Mutating a minibinder against a DinB-like protein

The target is a DinB-like domain-containing protein from Actinomycetota.

Target sequence: MSQTPAELLAAYKSNGKEFAEVAASIPAADLNKAMPGGEWPPAFVIHHMVDAELHFATRYLHILTSDKPTIINFAEEAYPDRTHYSQRSAAESIALYKSIHAVIENILENASESDWERKGVHFELGEIPMKQFFAKAVGHNAEHAQQLRDLMA

Starting binder sequence: MTIDEMLELARRLLGSDFAQPIRFLRRRLEAASEAGDEERVERLFRRFMRAFYDGSEEVLAAQ

Structure prediction before any mutation:
């Protein structure tokens, strides 16, 4: 059963609010605590969400402004070391995350029905409609909020 | 489906730019299976696919 753009937007807003609230609730002493088994500490999850949402925002922007644009890979595993996650501020990342969400929500709330069917060319999956790119981002926000809750348990 | 088959389907549908959520899903599926709760394994996987993939029900029915 396919979700409507309105249903996806409602889920995106709810999931984004939940992630930001969970992230803000993490005590400072726990943010960069070393985790067993190479698991990301909470701060890394938070920084990852900023980087992911920046990449996702550019996908929507390019799909809306170009015909079948090439979608650049988000090589997420390289980011903690190459962009120095241990030196980034969780508070600044949470604030930026919320701002990126606000912009994405506004852009997509004003997208037409035909805009949602516009396609980008995913580097692995081929031609994908904007609706499917967004559905993946909606799920991504929910799962990382759950990851933070599990780390705090 | 086995947990490995579930995770492979998720990888094929979502792409490698979603590896972190799939790694987290694996941990949850394995924990449920170790607890003997195979109904929970199925529920967790279907919930994940519904959350991430538009049209997931059609894809899952074809498996």
């Amino acid at each position: 059963m396919s979700q409507t753009p309105a249903e996806l937007l409602a889920a995106y807003k709810s999931n984004g609010k939940e992630f930001a609230e969970v992230a803000a609730s993490i005590p400072a002493a726990d943010l960069n605590k070393a985790m067993p088994g190479g698991e990301w500490p909470p701060a890394f999850v938070i920084h990852h969400m900023v980087d992911a949402e920046l990449h996702f925002a550019t996908r929507y922007l390019h799909i809306l402004t170009s015909d079948k644009p090439t979608i650049i890979n988000f090589a997420e595993e390289a980011y903690p070391d190459r962009t120095h996650y241990s030196q980034r501020s969780a508070a600044e990342s949470i604030a930026l995350y919320k701002s990126i969400h606000a912009v994405i929500e506004n852009i997509l709330e004003n997208a037409s029905e035909s805009d949602w069917e516009r396609k980008g060319v995913h580097f692995e999956l081929g031609e994908i409609p904007m609706k499917q790119f967004f559905a993946k981002a909606v799920g991504h926000n929910a799962e990382h909020a759950q990851q933070l809750r599990d780390l705090m348990a | 489906m086995t947990i490995d088959e579930m995770l492979e389907l998720a990888r094929r549908l979502l792409g490698s730019d979603f590896a972190q959520p799939i790694r987290f899903l694996r941990r949850r599926l394995e924990a449920a299976s170790e607890a003997g709760d195979e109904e929970r394994v199925e529920r967790l996987f279907r919930r994940f696919m519904r959350a991430f993939y538009d049209g997931s029900e059609e894809v899952l029915a074809a498996q």

All structures and effects are computed rather than measured, with each outcome drawn from comparing predicted interfaces.

Q: The first step mutates the starting binder, which is the template until a design surpasses it. Does the Y53V variant gain or lose predicted affinity?

A: Neither, so the template stays. The binder's loop residue Y53 rests against target Q132, while the shorter valine finds no lasting partner. That contact appears dispensable.

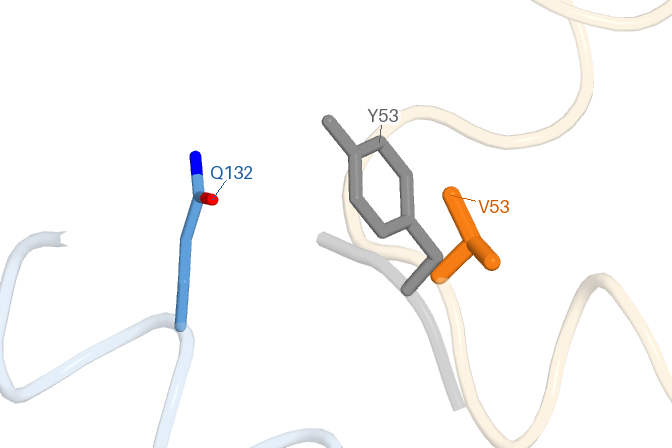
Y53V beside target Q132, with the old side chain gray, the new one orange and target residues blue. In every panel, a dashed line is a polar contact in that particular model; the text counts only contacts that most of the models share.

Q: Hypothetically, would R47Q make this binder worse or better at binding the target?

A: Neither, by prediction, and it is set aside. Glutamine in helix 3 gives up the arginine's salt bridge to target E143. The binder's R28 also pairs with that glutamate, which may make the loss affordable.

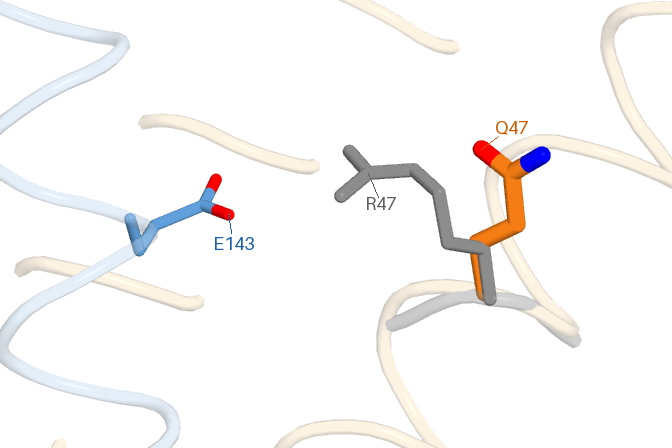
R47Q with target E143.

Q: Is the D17M+R28H+G55L variant expected to hold onto the target as well as the template does?

A: No, it is predicted to hold far less well, and no reliable bound arrangement emerges. In the template, binder D17 forms a salt bridge with target R59 and a hydrogen bond with target H122, binder R28 pairs with target E143, and binder G55 grazes target M1. Losing charges and enlarging a loop glycine could both hurt, but their effects cannot be separated here.

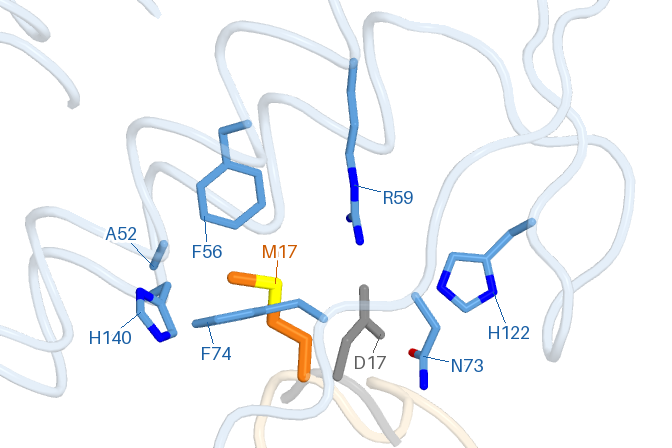
D17M among target residues including R59, F74 and H122.

Q: Is E57L a predicted upgrade?

A: No, a downgrade. E57, in the binder's helix 4, only brushes target M1, and leucine has no persistent contact. Backbone hydrogen bonds to target K136 and G139 disappear elsewhere, but they also vanish with the harmless Y53V, so the contacts do not explain the decline.

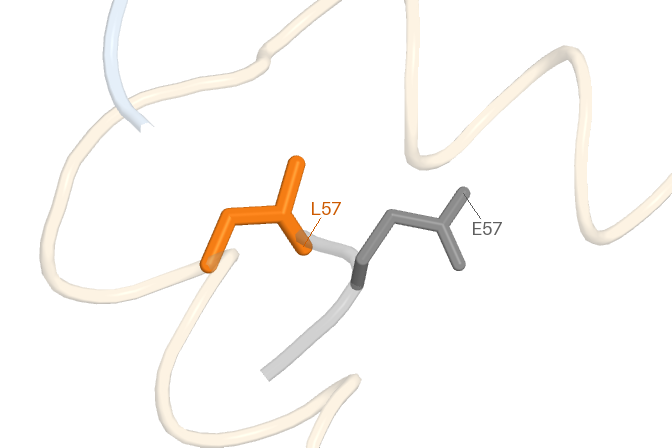
E57L, with the old binder laid onto the new pose and no target residue close enough to draw.

Q: Is modelled binding enhanced by Q20W?

A: No, diminished. Q20, early in the binder's helix 2, lies against target W40 and E76, and its backbone hydrogen-bonds to the latter. Tryptophan turns to target E143, H144 and Q147 instead, and binder A19 also loses its bond to target E76. The large ring probably dislodges this end of the helix.

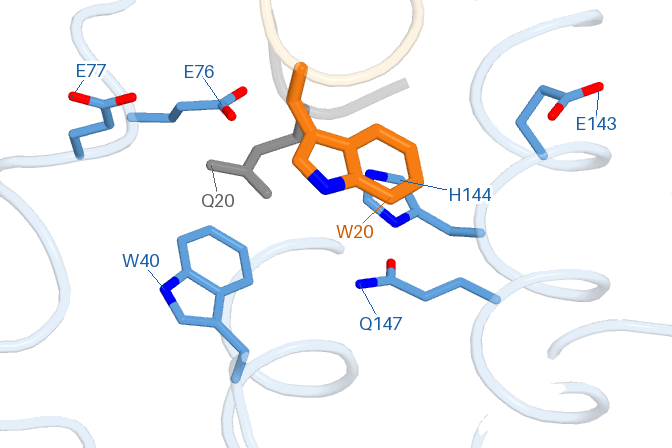
Q20W with target W40, E76, E77, E143, H144 and Q147.

Q: Does the E57V variant gain or lose predicted affinity?

A: It loses affinity. Like leucine, valine gives up the faint touch on target M1, and binder D54 no longer leans on target K131. Both greasy replacements do worse, suggesting that a polar residue suits this spot, though direct contacts offer little explanation.

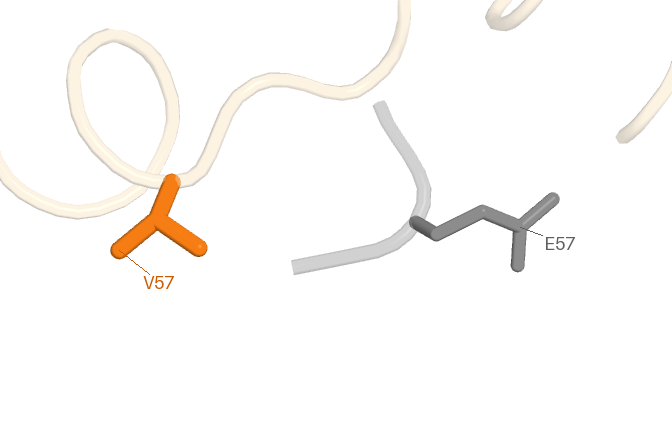
E57V, with the old binder laid onto the new pose and no target residue near enough to show.

Q: Hypothetically, would F24R+F52E+Y53H make the binder worse or better?

A: Far worse in the prediction, with no trustworthy pose. In the template, binder F24 covers target Q146, Q147 and D150, while binder F52 lies across target K136, G139, H140 and E143. Putting charges in place of both rings plausibly spoils this packing, although the loop mutation Y53H comes with them and none is tested alone.

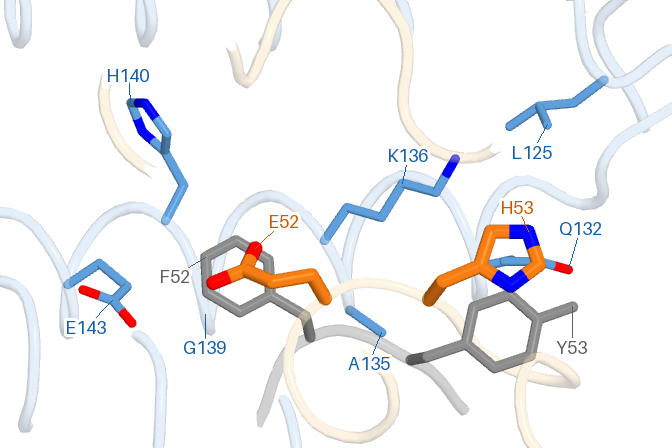
F52E and Y53H near target Q132, K136, G139, H140 and E143.

Q: Is the R12N variant expected to hold on as well as the template?

A: Yes, about as well, and the template is unchanged. Arginine and asparagine at this helix 1 position both just skim target L125, so there seems little to lose or gain.

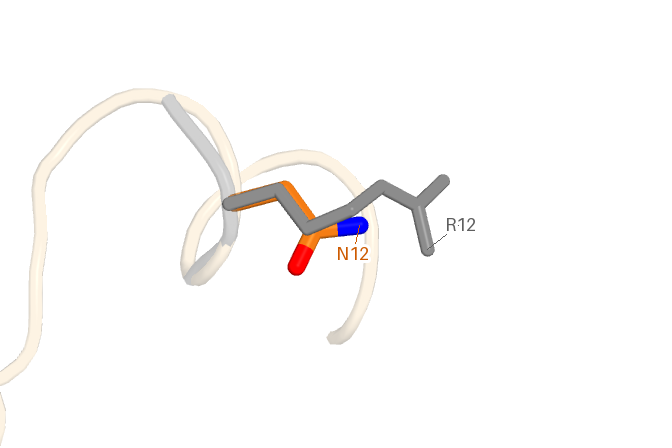
R12N, with no target residue within drawing range.

Q: Is F24I a predicted upgrade?

A: Yes, and it becomes the template. Isoleucine in helix 2 keeps only target Q147 among the phenylalanine's partners. However, binder R28 gains a salt bridge to target D150, and binder D17 gains a hydrogen bond to the backbone of target F74. The smaller side chain may let the binder settle differently, though some contacts are lost too, including that of binder F48 with target E143.

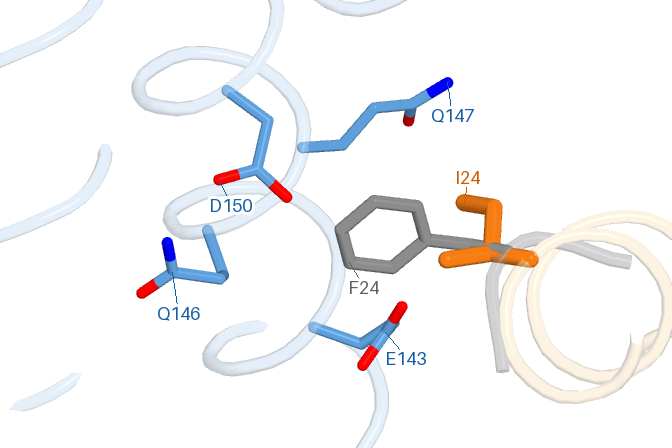
F24I with target E143, Q146, Q147 and D150.

Q: Is modelled binding enhanced by I24K?

A: No, greatly diminished. Lysine leaves target Q147 and forms salt bridges with target E143 and D150, while binder D17 loses its bond to the backbone of target F74. The charge pairing looks attractive, but it may not repay the cost of stripping water from a charge where a hydrophobic side chain sat.

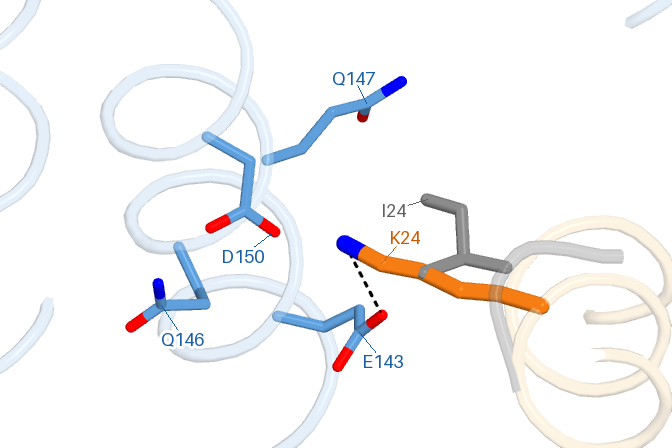
I24K with target E143, Q146, Q147 and D150.

Q: Does the D17E variant gain or lose predicted affinity?

A: Neither, so the F24I template stays. The longer acid in this binder loop keeps the salt bridge to target R59 and the bond to the backbone of target F74, but loses the bond to target H122. Preserving the charge is probably what matters most.

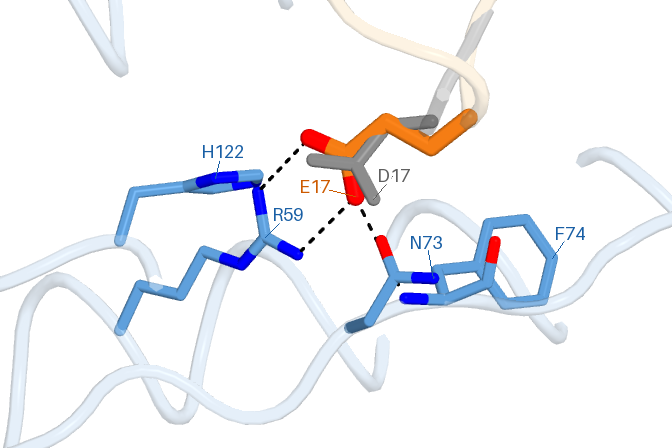
D17E with target R59, N73, F74 and H122.

Q: Hypothetically, would I24Y+A51R+F52M make the binder worse or better?

A: Better by prediction, and all three mutations enter the template. Tyrosine keeps the contact with target Q147 and adds packing and a hydrogen bond to target D150. In helix 3, arginine trades alanine's backbone bond to target G139 for a salt bridge with target E143, despite nearing the positive target R149. Methionine covers target G139, H140 and E143, as phenylalanine did. The new polar contacts may help, but no single mutation can be credited.

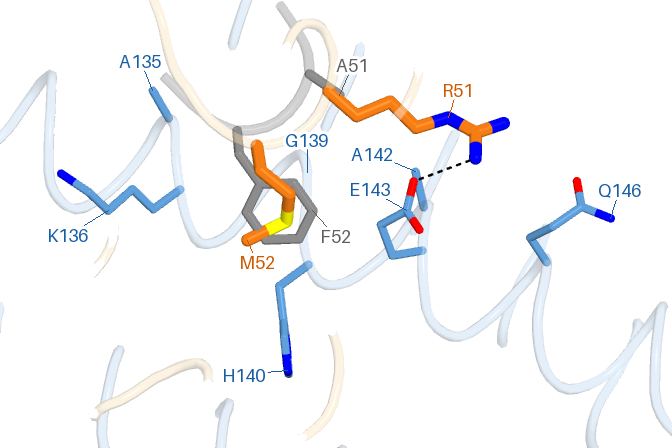
F52M and A51R near target residues including G139, H140 and E143.

Q: Is the M52Y variant expected to hold on as well as the template?

A: No, far less well. Tyrosine meets the same target residues, G139, H140 and E143, but binder Q20 loses contact with target E76, and binder P21 with target H140. Since earlier templates accommodate phenylalanine here, the trouble may be the added hydroxyl, or a rigid ring beside the new binder residues Y24 and R51.

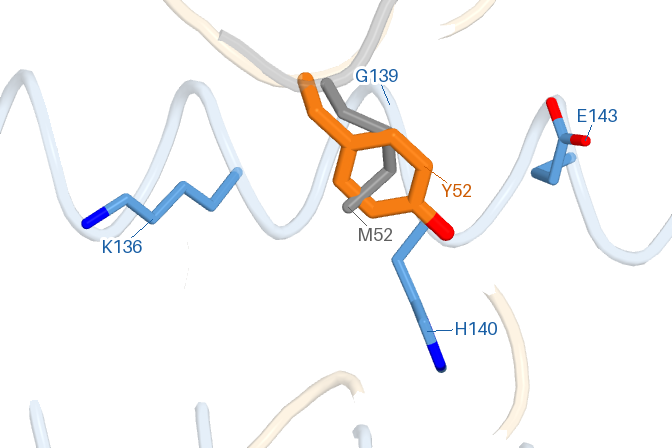
M52Y with target K136, G139, H140 and E143.

Q: Is L14V+D17T+D54H a predicted upgrade?

A: No, a steep downgrade, and the binder cannot be placed with confidence. In the template, binder L14 rests on target K136, binder D17 pairs with target R59, and binder D54 hydrogen-bonds to target S2, Q3 and Q132. Shortening the leucine and removing both acids may weaken separate anchors at once, though their shares are unknown.

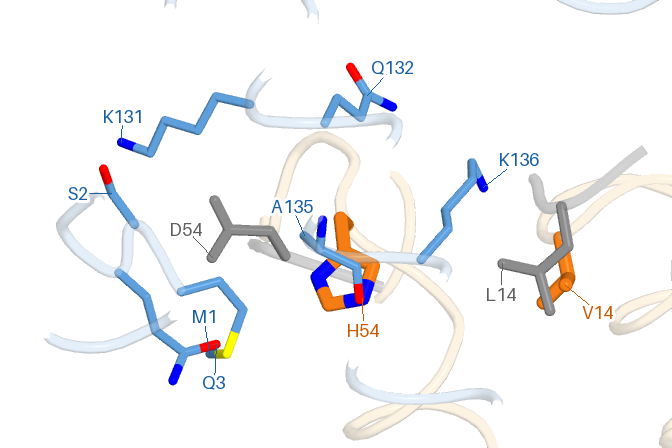
D54H and L14V near target S2, Q3, K131, Q132 and K136.

Q: Is modelled binding enhanced by P21L?

A: Yes, enhanced, and the mutation joins the template. Proline in helix 2 touches only target H140, whereas leucine also reaches target E143 and H144. The longer hydrophobic side chain probably fills the space against this target helix more completely.

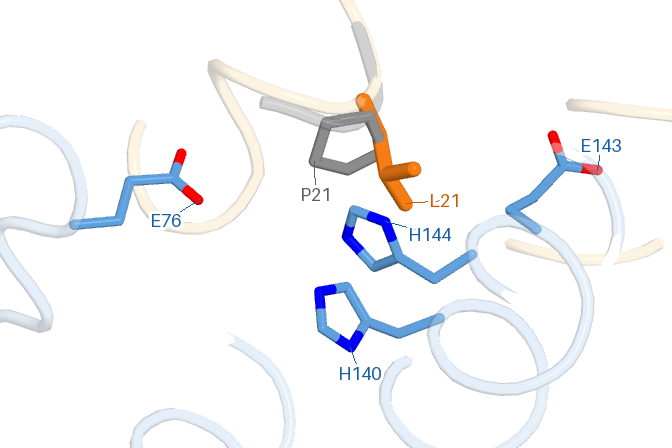
P21L with target E76, H140, E143 and H144.

Q: Does the Y24F+R51D+M52T variant gain or lose predicted affinity?

A: It loses affinity. Phenylalanine still lies against target Q147 and D150 but cannot hydrogen-bond to the aspartate. Binder D51 puts a negative charge beside target E143, where arginine made a salt bridge. Threonine keeps target G139 but falls short of H140 and E143. Any of these could contribute.

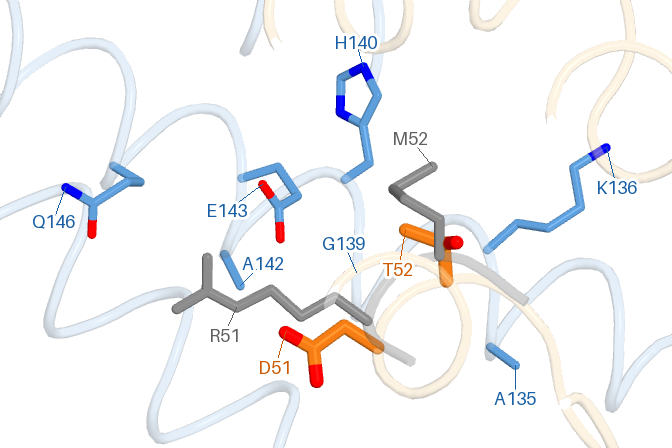
R51D and M52T near target residues including G139, H140 and E143.

Q: Hypothetically, would G55A make the binder worse or better?

A: Far worse, the prediction says. The loop glycine has no lasting target contact, and alanine only grazes target M1, S2 and Q3. Yet neighboring binder D54 loses its hold on target S2, and binder L14 leaves target K136. The loop may need a backbone shape or a close fit that only glycine allows.

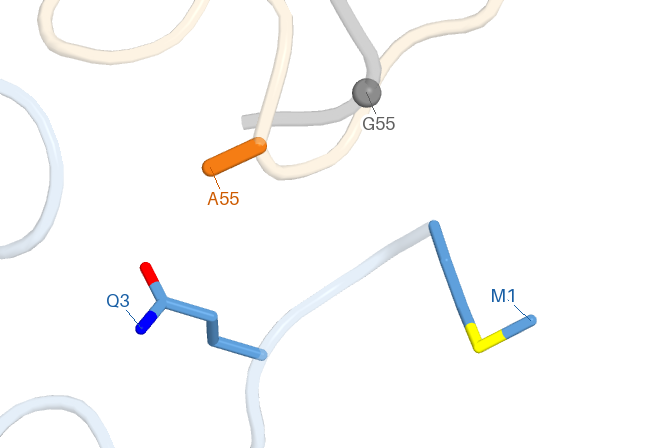
G55A with target M1 and Q3.

Q: Is the Q20V+Y53H+E58S variant expected to hold on as well as the template?

A: No, less well. Valine preserves the glutamine's contact with target W40 and its backbone bond to target E76. Histidine, like the tyrosine, is only at the fringe of the interface, and serine in helix 4 drops a faint contact with target M1. Binder M52 loses target E143 and binder D54 loses its bond to target S2, but which mutation causes this is unclear.

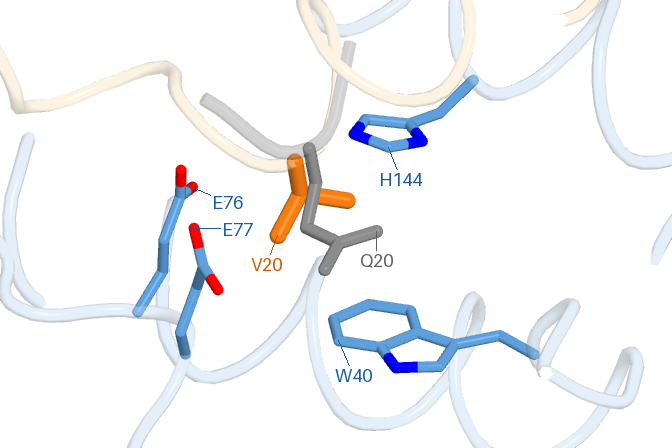
Q20V with target W40, E76, E77 and H144.

Q: Is E34A a predicted upgrade?

A: No, more of a sidegrade, and it is not kept. Neither side chain at this helix 2 position stays in contact with the target, which fits the lack of effect.

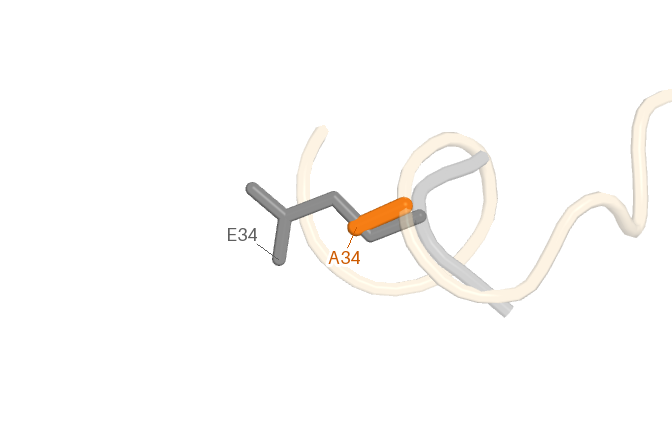
E34A, with no target residue close enough to draw.

The best design is the last template, P21L+F24Y+A51R+F52M relative to the start. It is predicted to bind far better than the starting binder, with a confidently modelled interface.

Final binder sequence: MTIDEMLELARRLLGSDFAQLIRYLRRRLEAASEAGDEERVERLFRRFMRRMYDGSEEVLAAQ

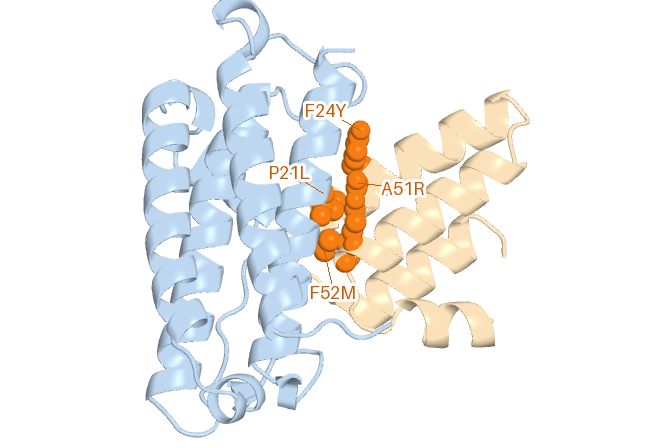
The whole final complex, with the target pale blue, the binder pale orange and side chains that differ from the start as orange spheres.

The predictions favor a binder that covers the target helix running from K136 to D150 with well-fitted, mostly hydrophobic side chains. That means leucine at binder position 21, methionine rather than tyrosine at 52, and an uncharged residue such as isoleucine or tyrosine at 24. Binder L14 and F18 add packing, and R28 and R51 pair with target E143, although these positions are not tested alone.

Around that core, the predictions favor an acid at binder position 17 for target R59, and a modest side chain at 20 that leaves the backbone bonded to target E76. The best design also keeps binder S16 bonded to target E124, binder R23 and R27 paired with target E77 and E39, and binder D54 against target S2, Q3 and K131.

Binder positions 12, 34, 47 and 53 tolerate the single mutations tried. The predictions argue against tryptophan at 20, lysine at 24 despite its salt bridges, leucine or valine at 57, and adding even a methyl group to G55.